# Fitting an antibody Fv to a DUF3024 domain-containing protein

The site on this bacterial DUF3024 domain-containing protein posed a problem of mixed chemistry. Aromatic and aliphatic side chains, which tend to prefer burial, lay among amides and charged groups that need hydrogen-bond partners or water. An antibody Fv had to accommodate both across a helix and its neighboring loops.

Target sequence: MDKKFDITAQYLNHFVEQLRPQDTEVLKQLNYDFTWQNNIAILYDIRPKWNNREETINSEFAKIRYIKSTREWKLYWMRASGKWELYEPFPTSSNIQQLLQIIKEDAYSCFFG

Starting Fv: VH: QVQLLESGAELARPGASVKLSCKASGYTLTDDLAQWVRQRPGQGLEWIGAILTDIGLTRYSQKFKGKATLTADTSSSTASMQLSSLASEDSAVYYCARLDVEDDYWGQGTSVTVSS VL: DIQMTQSPSSLSASLGGKVTITCKANQDIGIDLAWYQHKPGKGPRLLIYYASKLYSGISSRFSGSGSGRDYSFSISNLEPEDAATYYCLQFGGYTITFGGGTKLEIK

Modelled complex:
Amino acid sequence: MDKKFDITAQYLNHFVEQLRPQDTEVLKQLNYDFTWQNNIAILYDIRPKWNNREETINSEFAKIRYIKSTREWKLYWMRASGKWELYEPFPTSSNIQQLLQIIKEDAYSCFFG
Amino acid sequence: QVQLLESGAELARPGASVKLSCKASGYTLTDDLAQWVRQRPGQGLEWIGAILTDIGLTRYSQKFKGKATLTADTSSSTASMQLSSLASEDSAVYYCARLDVEDDYWGQGTSVTVSS
Amino acid sequence: DIQMTQSPSSLSASLGGKVTITCKANQDIGIDLAWYQHKPGKGPRLLIYYASKLYSGISSRFSGSGSGRDYSFSISNLEPEDAATYYCLQFGGYTITFGGGTKLEIK
Repeated sequence: MDKKFDITAQYLNHFVEQLRPQDTEVLKQLNYDFTWQNNIAILYDIRPKWNNREETINSEFAKIRYIKSTREWKLYWMRASGKWELYEPFPTSSNIQQLLQIIKEDAYSCFFG
Repeated sequence: QVQLLESGAELARPGASVKLSCKASGYTLTDDLAQWVRQRPGQGLEWIGAILTDIGLTRYSQKFKGKATLTADTSSSTASMQLSSLASEDSAVYYCARLDVEDDYWGQGTSVTVSS
Repeated sequence: DIQMTQSPSSLSASLGGKVTITCKANQDIGIDLAWYQHKPGKGPRLLIYYASKLYSGISSRFSGSGSGRDYSFSISNLEPEDAATYYCLQFGGYTITFGGGTKLEIK
């Protein structure tokens, strides 16, 4: 429901597919998905709960917001405080793929670390 | 103004392949989602698939997996669809399109006739 | 792929009348549904998007409603130019699906 079929969704789908573990036993412990609506993409991981492994918990790790007036994307990361912070090392791009590559590289351990 | 110009009509024998093309004018296909739709005679519209032109990522309707192959050439602003193992049921008009809620563009349609 | 069931498959109606067409999805697609008009020899034409929003330049005689799995499309005050085939299209999944179409004839 939170994913319309458009060009942005295709880039986001491709990205999360690349993140997913190929080993089926690891995939049971770690999966990825996203939401895309209102010009905001939110990426999250999916893990079993430590105290009930039949349930999962989603942890949001990146937000990418499109700003129509500037035609640019802004990249945010999730702080330990639970607040979104602009990713200062590379905060904007006109190309979402560039921001997705920055997330994948995770040079400062902000997204996965 | 954005226009999608499709290649000309094709006549093919069963078992052959054809390649249809769709060239954008007034717009560059460097980071676009090109889509294909067909209509068989007396039948409804069928979505075939889409290609993300800059990285070549494809999505296909389950029905067209193995039948259609989508490619794109950003240097010529051209998206292409190859149809393989043609049968009489593949005779149809084929459209290229951009199906975006804010910008909806369609090619004029390309007729493919598969004759026995 | 998400399946769309569109009905009726054909309709005949009089000038100045009103028709209603329905689509049903086999899973929840929210409001990610569009309605198209298609005439022979022309490309399809977008009429309604997000289930109920009128596309730019389209007459307010066309309307749509629904959410979740059940959707309706109506044309009021029918004109001769409304003779066409109408399709719903879902875009709430990983692929796109058209409904089977409704051929409208004006008598």

All structures and binding effects here were predicted by a model, and none should be taken as an experimental finding. Numbering runs sequentially along each chain rather than following an antibody scheme.

At the start, heavy-chain CDR-H2 lay along the target helix bearing Ile7, Gln10, Tyr11 and His14, while the light chain met the target loop around Lys4 and Phe5. Each mutant was built from, and compared with, the best design so far, called the incumbent.

## 1. Heavy-chain L33W and light-chain Y94F

The short version for heavy-chain L33W with light-chain Y94F: likely worse binding. Heavy-chain Leu33, in CDR-H1, had nestled among target Phe5, Asp6, Ile7 and Gln10, and light-chain Tyr94, in CDR-L3, had hydrogen-bonded to target Lys3 and leaned on Asn13. The mutant could not be placed reliably. Crowding by tryptophan or loss of the tyrosine hydroxyl might have been responsible.

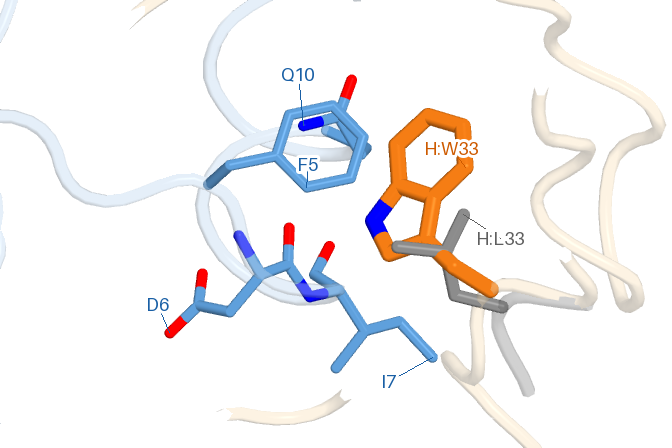
Heavy-chain L33W laid onto the earlier pose near target Phe5, Asp6, Ile7 and Gln10, with the old side chain gray, the new one orange and target residues blue. In every panel, a dashed line is a polar contact in that particular model; the description keeps to bonds found in a majority of the models.

## 2. Heavy-chain L33D

The heavy-chain L33D mutant, modelled with the target, was seemingly a weaker binder. Its position on the target was uncertain. Aspartate would bring a charge beside nonpolar target Phe5 and Ile7 and near acidic Asp6, which suggested that leucine's hydrocarbon suited this spot better.

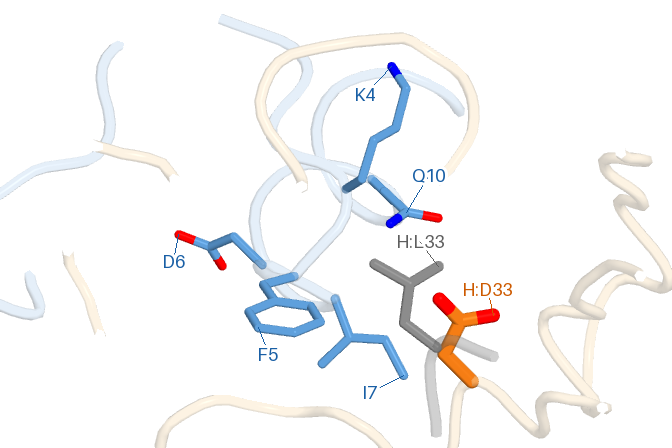
Heavy-chain L33D with target Lys4, Phe5, Asp6, Ile7 and Gln10.

## 3. Heavy-chain D54I and light-chain F91Y

With heavy-chain D54I and light-chain F91Y, predicted association seemed to deteriorate. Heavy-chain Asp54, in CDR-H2, had hydrogen-bonded to target Tyr11, which an isoleucine side chain cannot do. Light-chain Phe91, in CDR-L3, had rested against target Lys4 and made a backbone-to-backbone hydrogen bond with Phe5. No dependable complex emerged, and the edits' effects could not be separated.

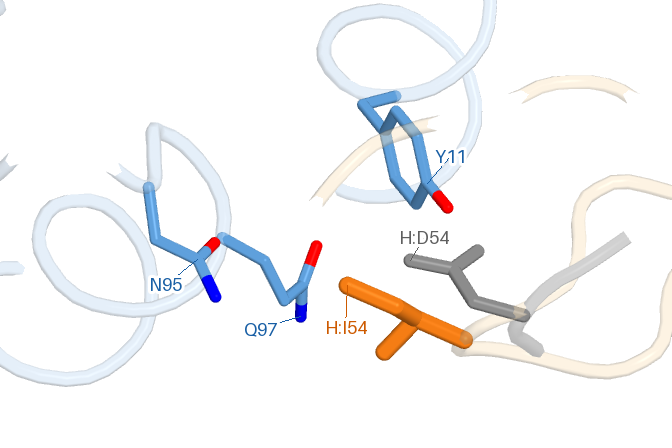
Heavy-chain D54I with target Tyr11, Asn95 and Gln97.

## 4. Heavy-chain L57P and light-chain D28V

Against the incumbent, the mutant with heavy-chain L57P and light-chain D28V lost on predicted affinity. Heavy-chain Leu57 had covered target Gln10 and His14, and light-chain Asp28, in CDR-L1, had touched target Met1. The new pose was unresolved. Proline, with its shorter reach and constrained backbone, may have disturbed CDR-H2, though the valine could also have contributed.

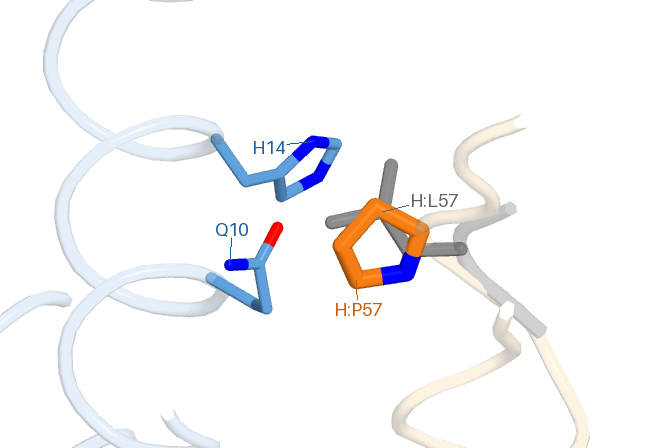
Heavy-chain L57P laid onto the earlier pose beside target Gln10 and His14.

## 5. Light-chain T95I and I96N

Introducing light-chain T95I and I96N gave looser predicted binding. In CDR-L3, Ile96 had pressed against target Phe5, while the neighboring Thr95 only grazed it. The model did not settle on a pose. A polar asparagine was plausibly a poorer neighbor for that ring, but it was not tested alone.

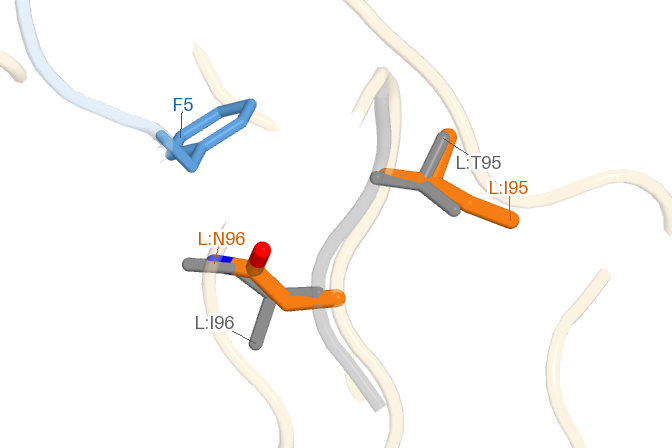
Light-chain I96N and T95I laid onto the earlier pose beside target Phe5.

## 6. Heavy-chain D54E

For heavy-chain D54E, the short version was likely worse binding. Glutamate kept the charge of the aspartate that had bonded to target Tyr11 and added only a methylene, yet the complex could not be modelled with confidence. Charge alone seemed insufficient, and the carboxylate's reach probably mattered.

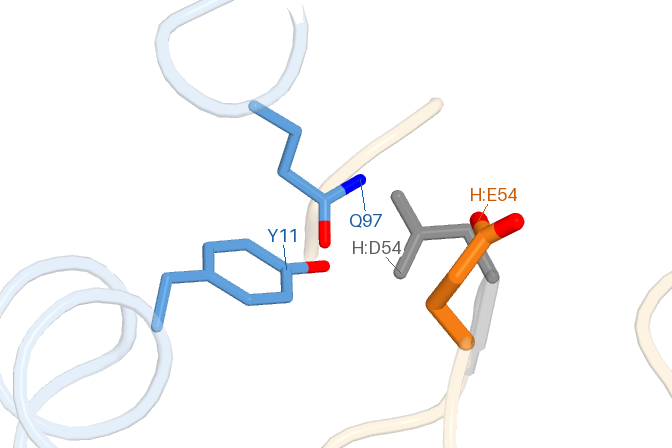
Heavy-chain D54E with target Tyr11 and Gln97.

## 7. Light-chain D28W and G93S

Modelled in complex, the mutant with light-chain D28W and G93S appeared to be a weaker binder. Light-chain Asp28 had met target Met1, and light-chain Gly93 had brushed target Phe5. With no trustworthy new pose, these peripheral contacts did little to explain the decline.

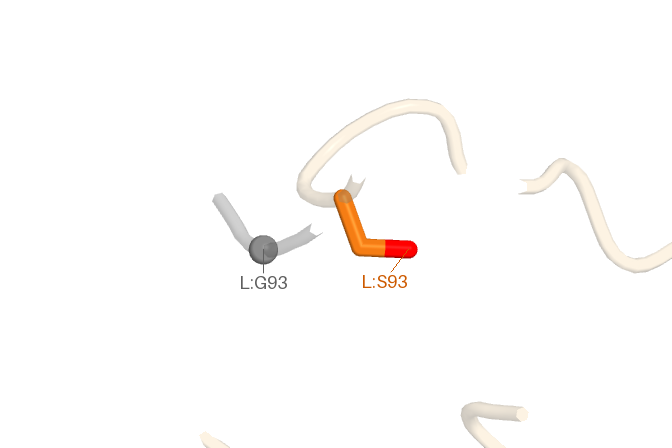
Light-chain G93S, with no target residue close enough to be drawn.

## 8. Heavy-chain D31N

With heavy-chain D31N, predicted association improved greatly. Asp31, in CDR-H1, had only skimmed target Ile7 and Tyr11; asparagine kept those light contacts and also brushed target Asn95. So small a change in contacts did not account for the size of the gain. A neutral amide may be easier to shield from water than a carboxylate, and it can donate hydrogen bonds as well as accept them. This mutant became the incumbent.

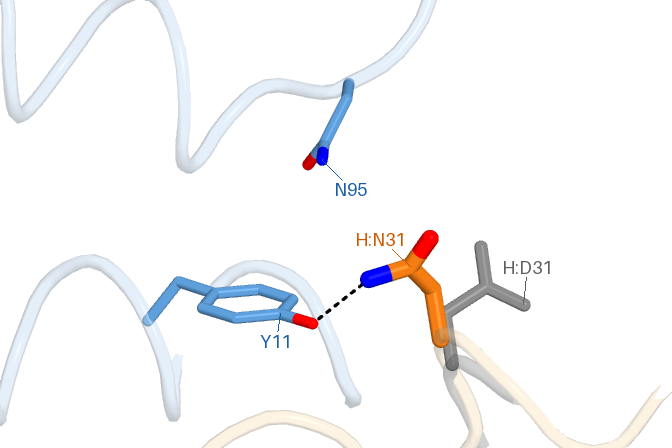
Heavy-chain D31N with target Tyr11 and Asn95.

## 9. Heavy-chain D54G

The heavy-chain D54G mutant lost to the new incumbent on predicted affinity. With the side chain gone, the pose shifted and target Tyr11 bonded instead to the backbone of heavy-chain Gly54, Asp32 and Thr53. Heavy-chain Asn31 gained a hydrogen bond to target Asn95. However, heavy-chain Leu33 and Trp47 came away from target Phe5, and that leucine also left Gln10. The new bonds apparently did not make up for the aspartate and the lost packing.

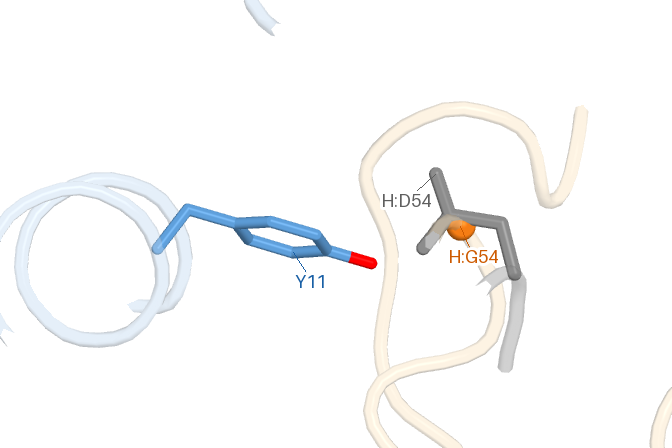
Heavy-chain D54G with target Tyr11.

## 10. Light-chain G92P and Y94D

Introducing light-chain G92P and Y94D loosened predicted binding. In the incumbent, light-chain Gly92 had skirted target Asp2, Lys3 and Lys4, and light-chain Tyr94 had grazed target Phe5 and Glu17. Neither replacement kept a lasting contact, perhaps because proline reshaped CDR-L3 or aspartate was repelled by target Glu17. The Fv shifted, gaining a salt bridge from heavy-chain Asp100 to target Arg71 but losing heavy-chain packing against target Phe5 and Gln10.

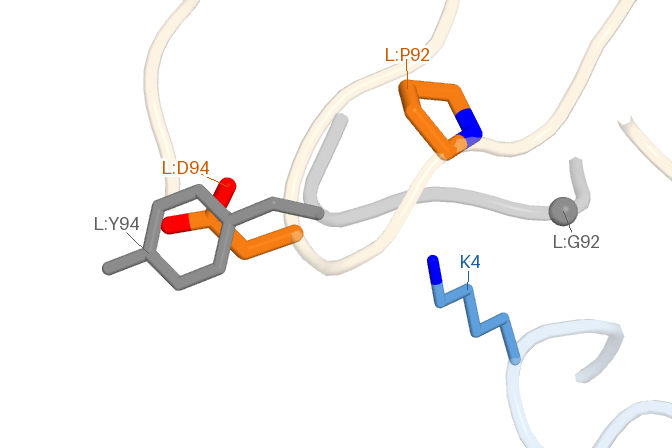
Light-chain G92P and Y94D near target Lys4, with the old binder laid onto the new pose.

## 11. Heavy-chain L52V and I55T

In short, heavy-chain L52V with I55T likely meant far worse binding. In CDR-H2, Leu52 had spanned target Ile7, Gln10 and Tyr11, while heavy-chain Ile55 lay against target Tyr11 and His14. No reliable pose was found. Both edits shrank side chains and threonine added polarity, so together they probably thinned the nonpolar cover over the helix.

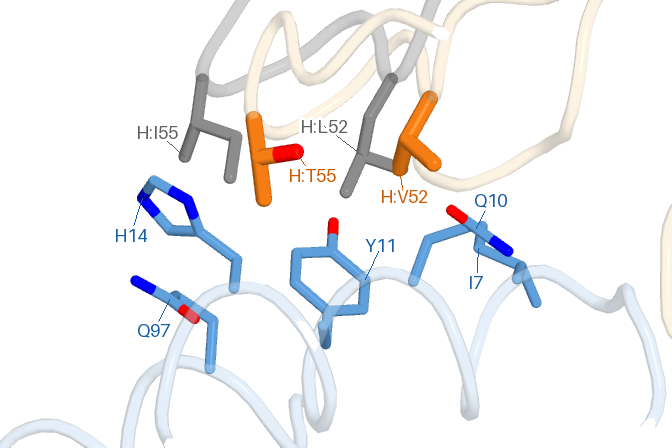
Heavy-chain L52V and I55T laid onto the earlier pose near target Ile7, Gln10, Tyr11, His14 and Gln97.

## 12. Heavy-chain E102V

The modelled heavy-chain E102V mutant was seemingly a far weaker binder. Glu102, in CDR-H3, had made no persistent target contact, and the mutant's placement was uncertain, so contacts offered no explanation. The glutamate may have supported the loop's shape or provided longer-range electrostatic attraction.

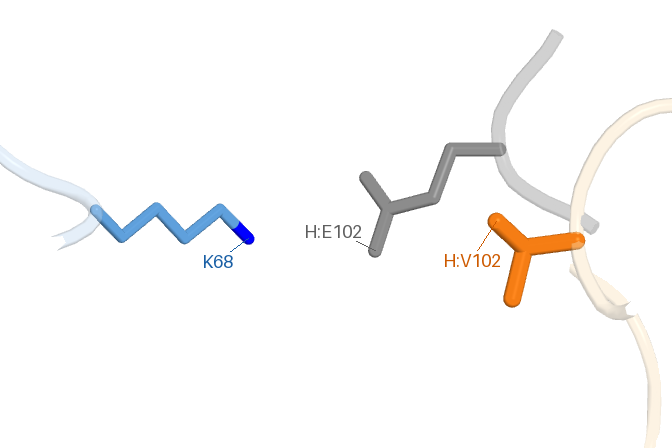
Heavy-chain E102V with target Lys68.

## 13. Heavy-chain L99E

With heavy-chain L99E, predicted association seemed to hold. Leu99, in CDR-H3, had stayed clear of the target, and glutamate just reached target Ile7. As the pose moved, heavy-chain Asn31 engaged target Tyr11 and Asn95, and heavy-chain Ile55 reached target Gln97. Meanwhile heavy-chain Leu33 and Leu57 left target Gln10, and heavy-chain Arg59 lost a salt bridge with target Glu17. Gains and losses apparently balanced, and the incumbent stayed.

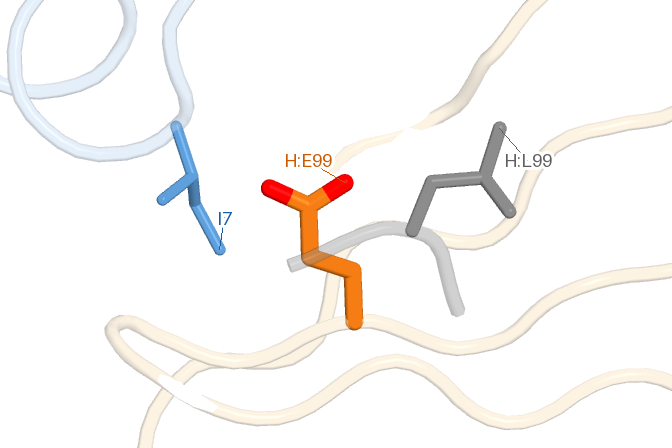
Heavy-chain L99E near target Ile7, with the old binder laid onto the new pose.

## 14. Heavy-chain A50F and L52F

Against the incumbent, heavy-chain A50F with L52F lost heavily on predicted affinity. Heavy-chain Ala50 had been at the fringe of target Phe5, and heavy-chain Leu52 already fitted against target Ile7, Gln10 and Tyr11. The mutant yielded no credible pose. The added rings may have overfilled the space between CDR-H2 and the target.

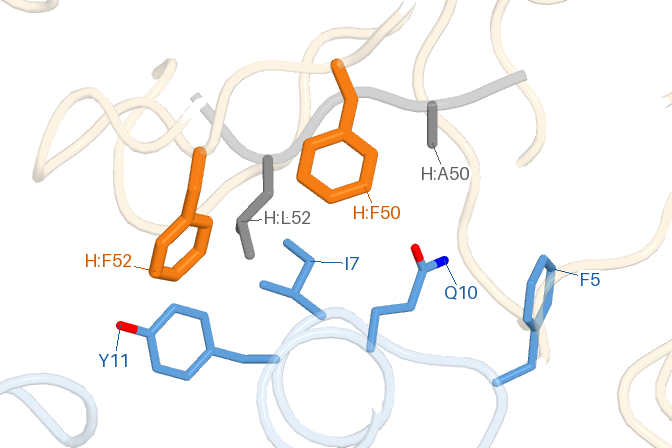
Heavy-chain L52F and A50F with target Phe5, Ile7, Gln10 and Tyr11.

## 15. Heavy-chain L99E and light-chain I96Y

Introducing heavy-chain L99E with light-chain I96Y tightened predicted binding. The glutamate again just reached target Ile7. Light-chain Tyr96 kept isoleucine's contact with target Phe5 and added a hydrogen bond to that residue's backbone. The Fv shifted, bringing heavy-chain Thr30 against target Ser94 and Asn95 and heavy-chain Asn31 against target Tyr11. Heavy-chain Leu33 and Trp47 released target Phe5, and the leucine also left Gln10.

Since L99E alone had tied, the tyrosine probably supplied the gain, at least alongside that glutamate. Both edits joined D31N in the incumbent.

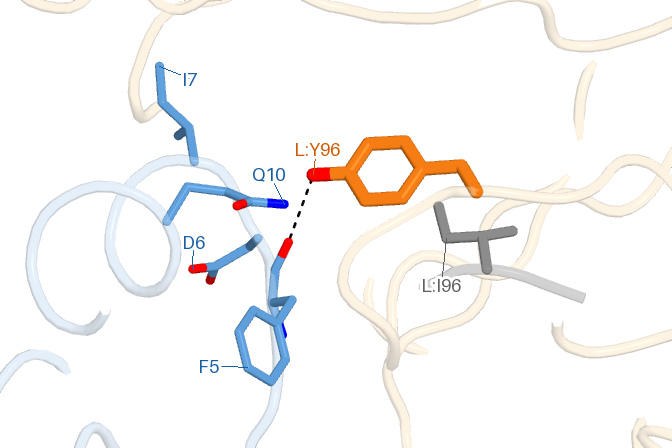
Light-chain I96Y with target Phe5, Asp6, Ile7 and Gln10.

## 16. Heavy-chain D54H

The short version for heavy-chain D54H: likely far worse binding. Histidine lost aspartate's hydrogen bond to target Tyr11 and made only glancing contact. Light-chain Tyr96 gained a bond to target Gln10, but light-chain Phe91 lost its backbone bond with target Phe5. Heavy-chain Glu102 also lost its hold on target Tyr66 and Arg71. A poor local fit seemed to have unsettled distant parts of the interface.

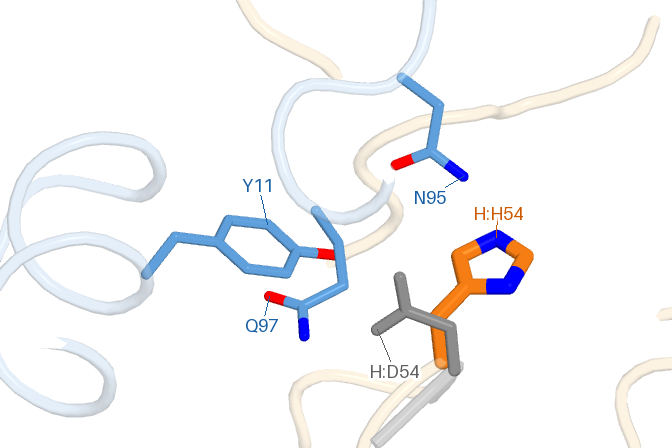
Heavy-chain D54H with target Tyr11, Asn95 and Gln97.

## 17. Heavy-chain L52V and light-chain D32T

Modelled with the target, the mutant carrying heavy-chain L52V and light-chain D32T looked like a weaker binder. Valine still met target Ile7 and Tyr11 but no longer reached Gln10, and heavy-chain Thr30 left target Ser94. In CDR-L1, threonine stayed against target Lys4 but lacked aspartate's complementary charge. Either edit could have caused the decline.

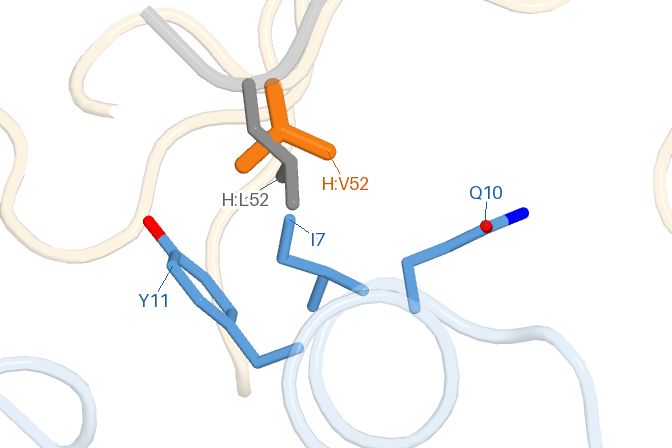
Heavy-chain L52V with target Ile7, Gln10 and Tyr11.

## The final design and what the target wanted

The best design was mutant 15, carrying heavy-chain D31N and L99E and light-chain I96Y. It was predicted to bind far better than the starting Fv, with moderate confidence in its interface.

Final Fv: VH: QVQLLESGAELARPGASVKLSCKASGYTLTNDLAQWVRQRPGQGLEWIGAILTDIGLTRYSQKFKGKATLTADTSSSTASMQLSSLASEDSAVYYCAREDVEDDYWGQGTSVTVSS VL: DIQMTQSPSSLSASLGGKVTITCKANQDIGIDLAWYQHKPGKGPRLLIYYASKLYSGISSRFSGSGSGRDYSFSISNLEPEDAATYYCLQFGGYTYTFGGGTKLEIK

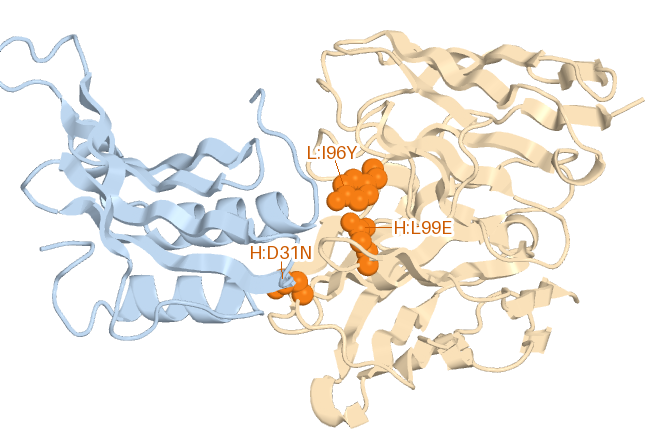
The whole final complex, with the target pale blue, the binder pale orange and side chains that differ from the start as orange spheres.

Along the target helix from Ile7 to His14, the predictions favored medium-sized aliphatic side chains: heavy-chain Leu33, Leu52, Ile55 and Leu57. Target Tyr11 was best served by a short carboxylate at heavy-chain 54 and a neutral amide at heavy-chain 31, where asparagine also bonded to the backbone of target Ile96. Heavy-chain Arg59 supplied a hydrogen bond to target Gln10.

At target Phe5, they favored aromatic side chains combined with backbone recognition, through light-chain Phe91, Tyr94 and Tyr96. Acidic CDR-H3 residues complemented a basic patch, with heavy-chain Glu102 contacting target Tyr66, Lys68 and Arg71, and heavy-chain Asp103 forming a salt bridge with that arginine.

The clearest changes to avoid, each modelled alone, were aspartate at heavy-chain 33, valine at heavy-chain 102, and glutamate, glycine or histidine at heavy-chain 54. On the less direct evidence of paired edits, the predictions also disfavored shrinking or enlarging the nonpolar face of CDR-H2 and placing proline in the contacting loops.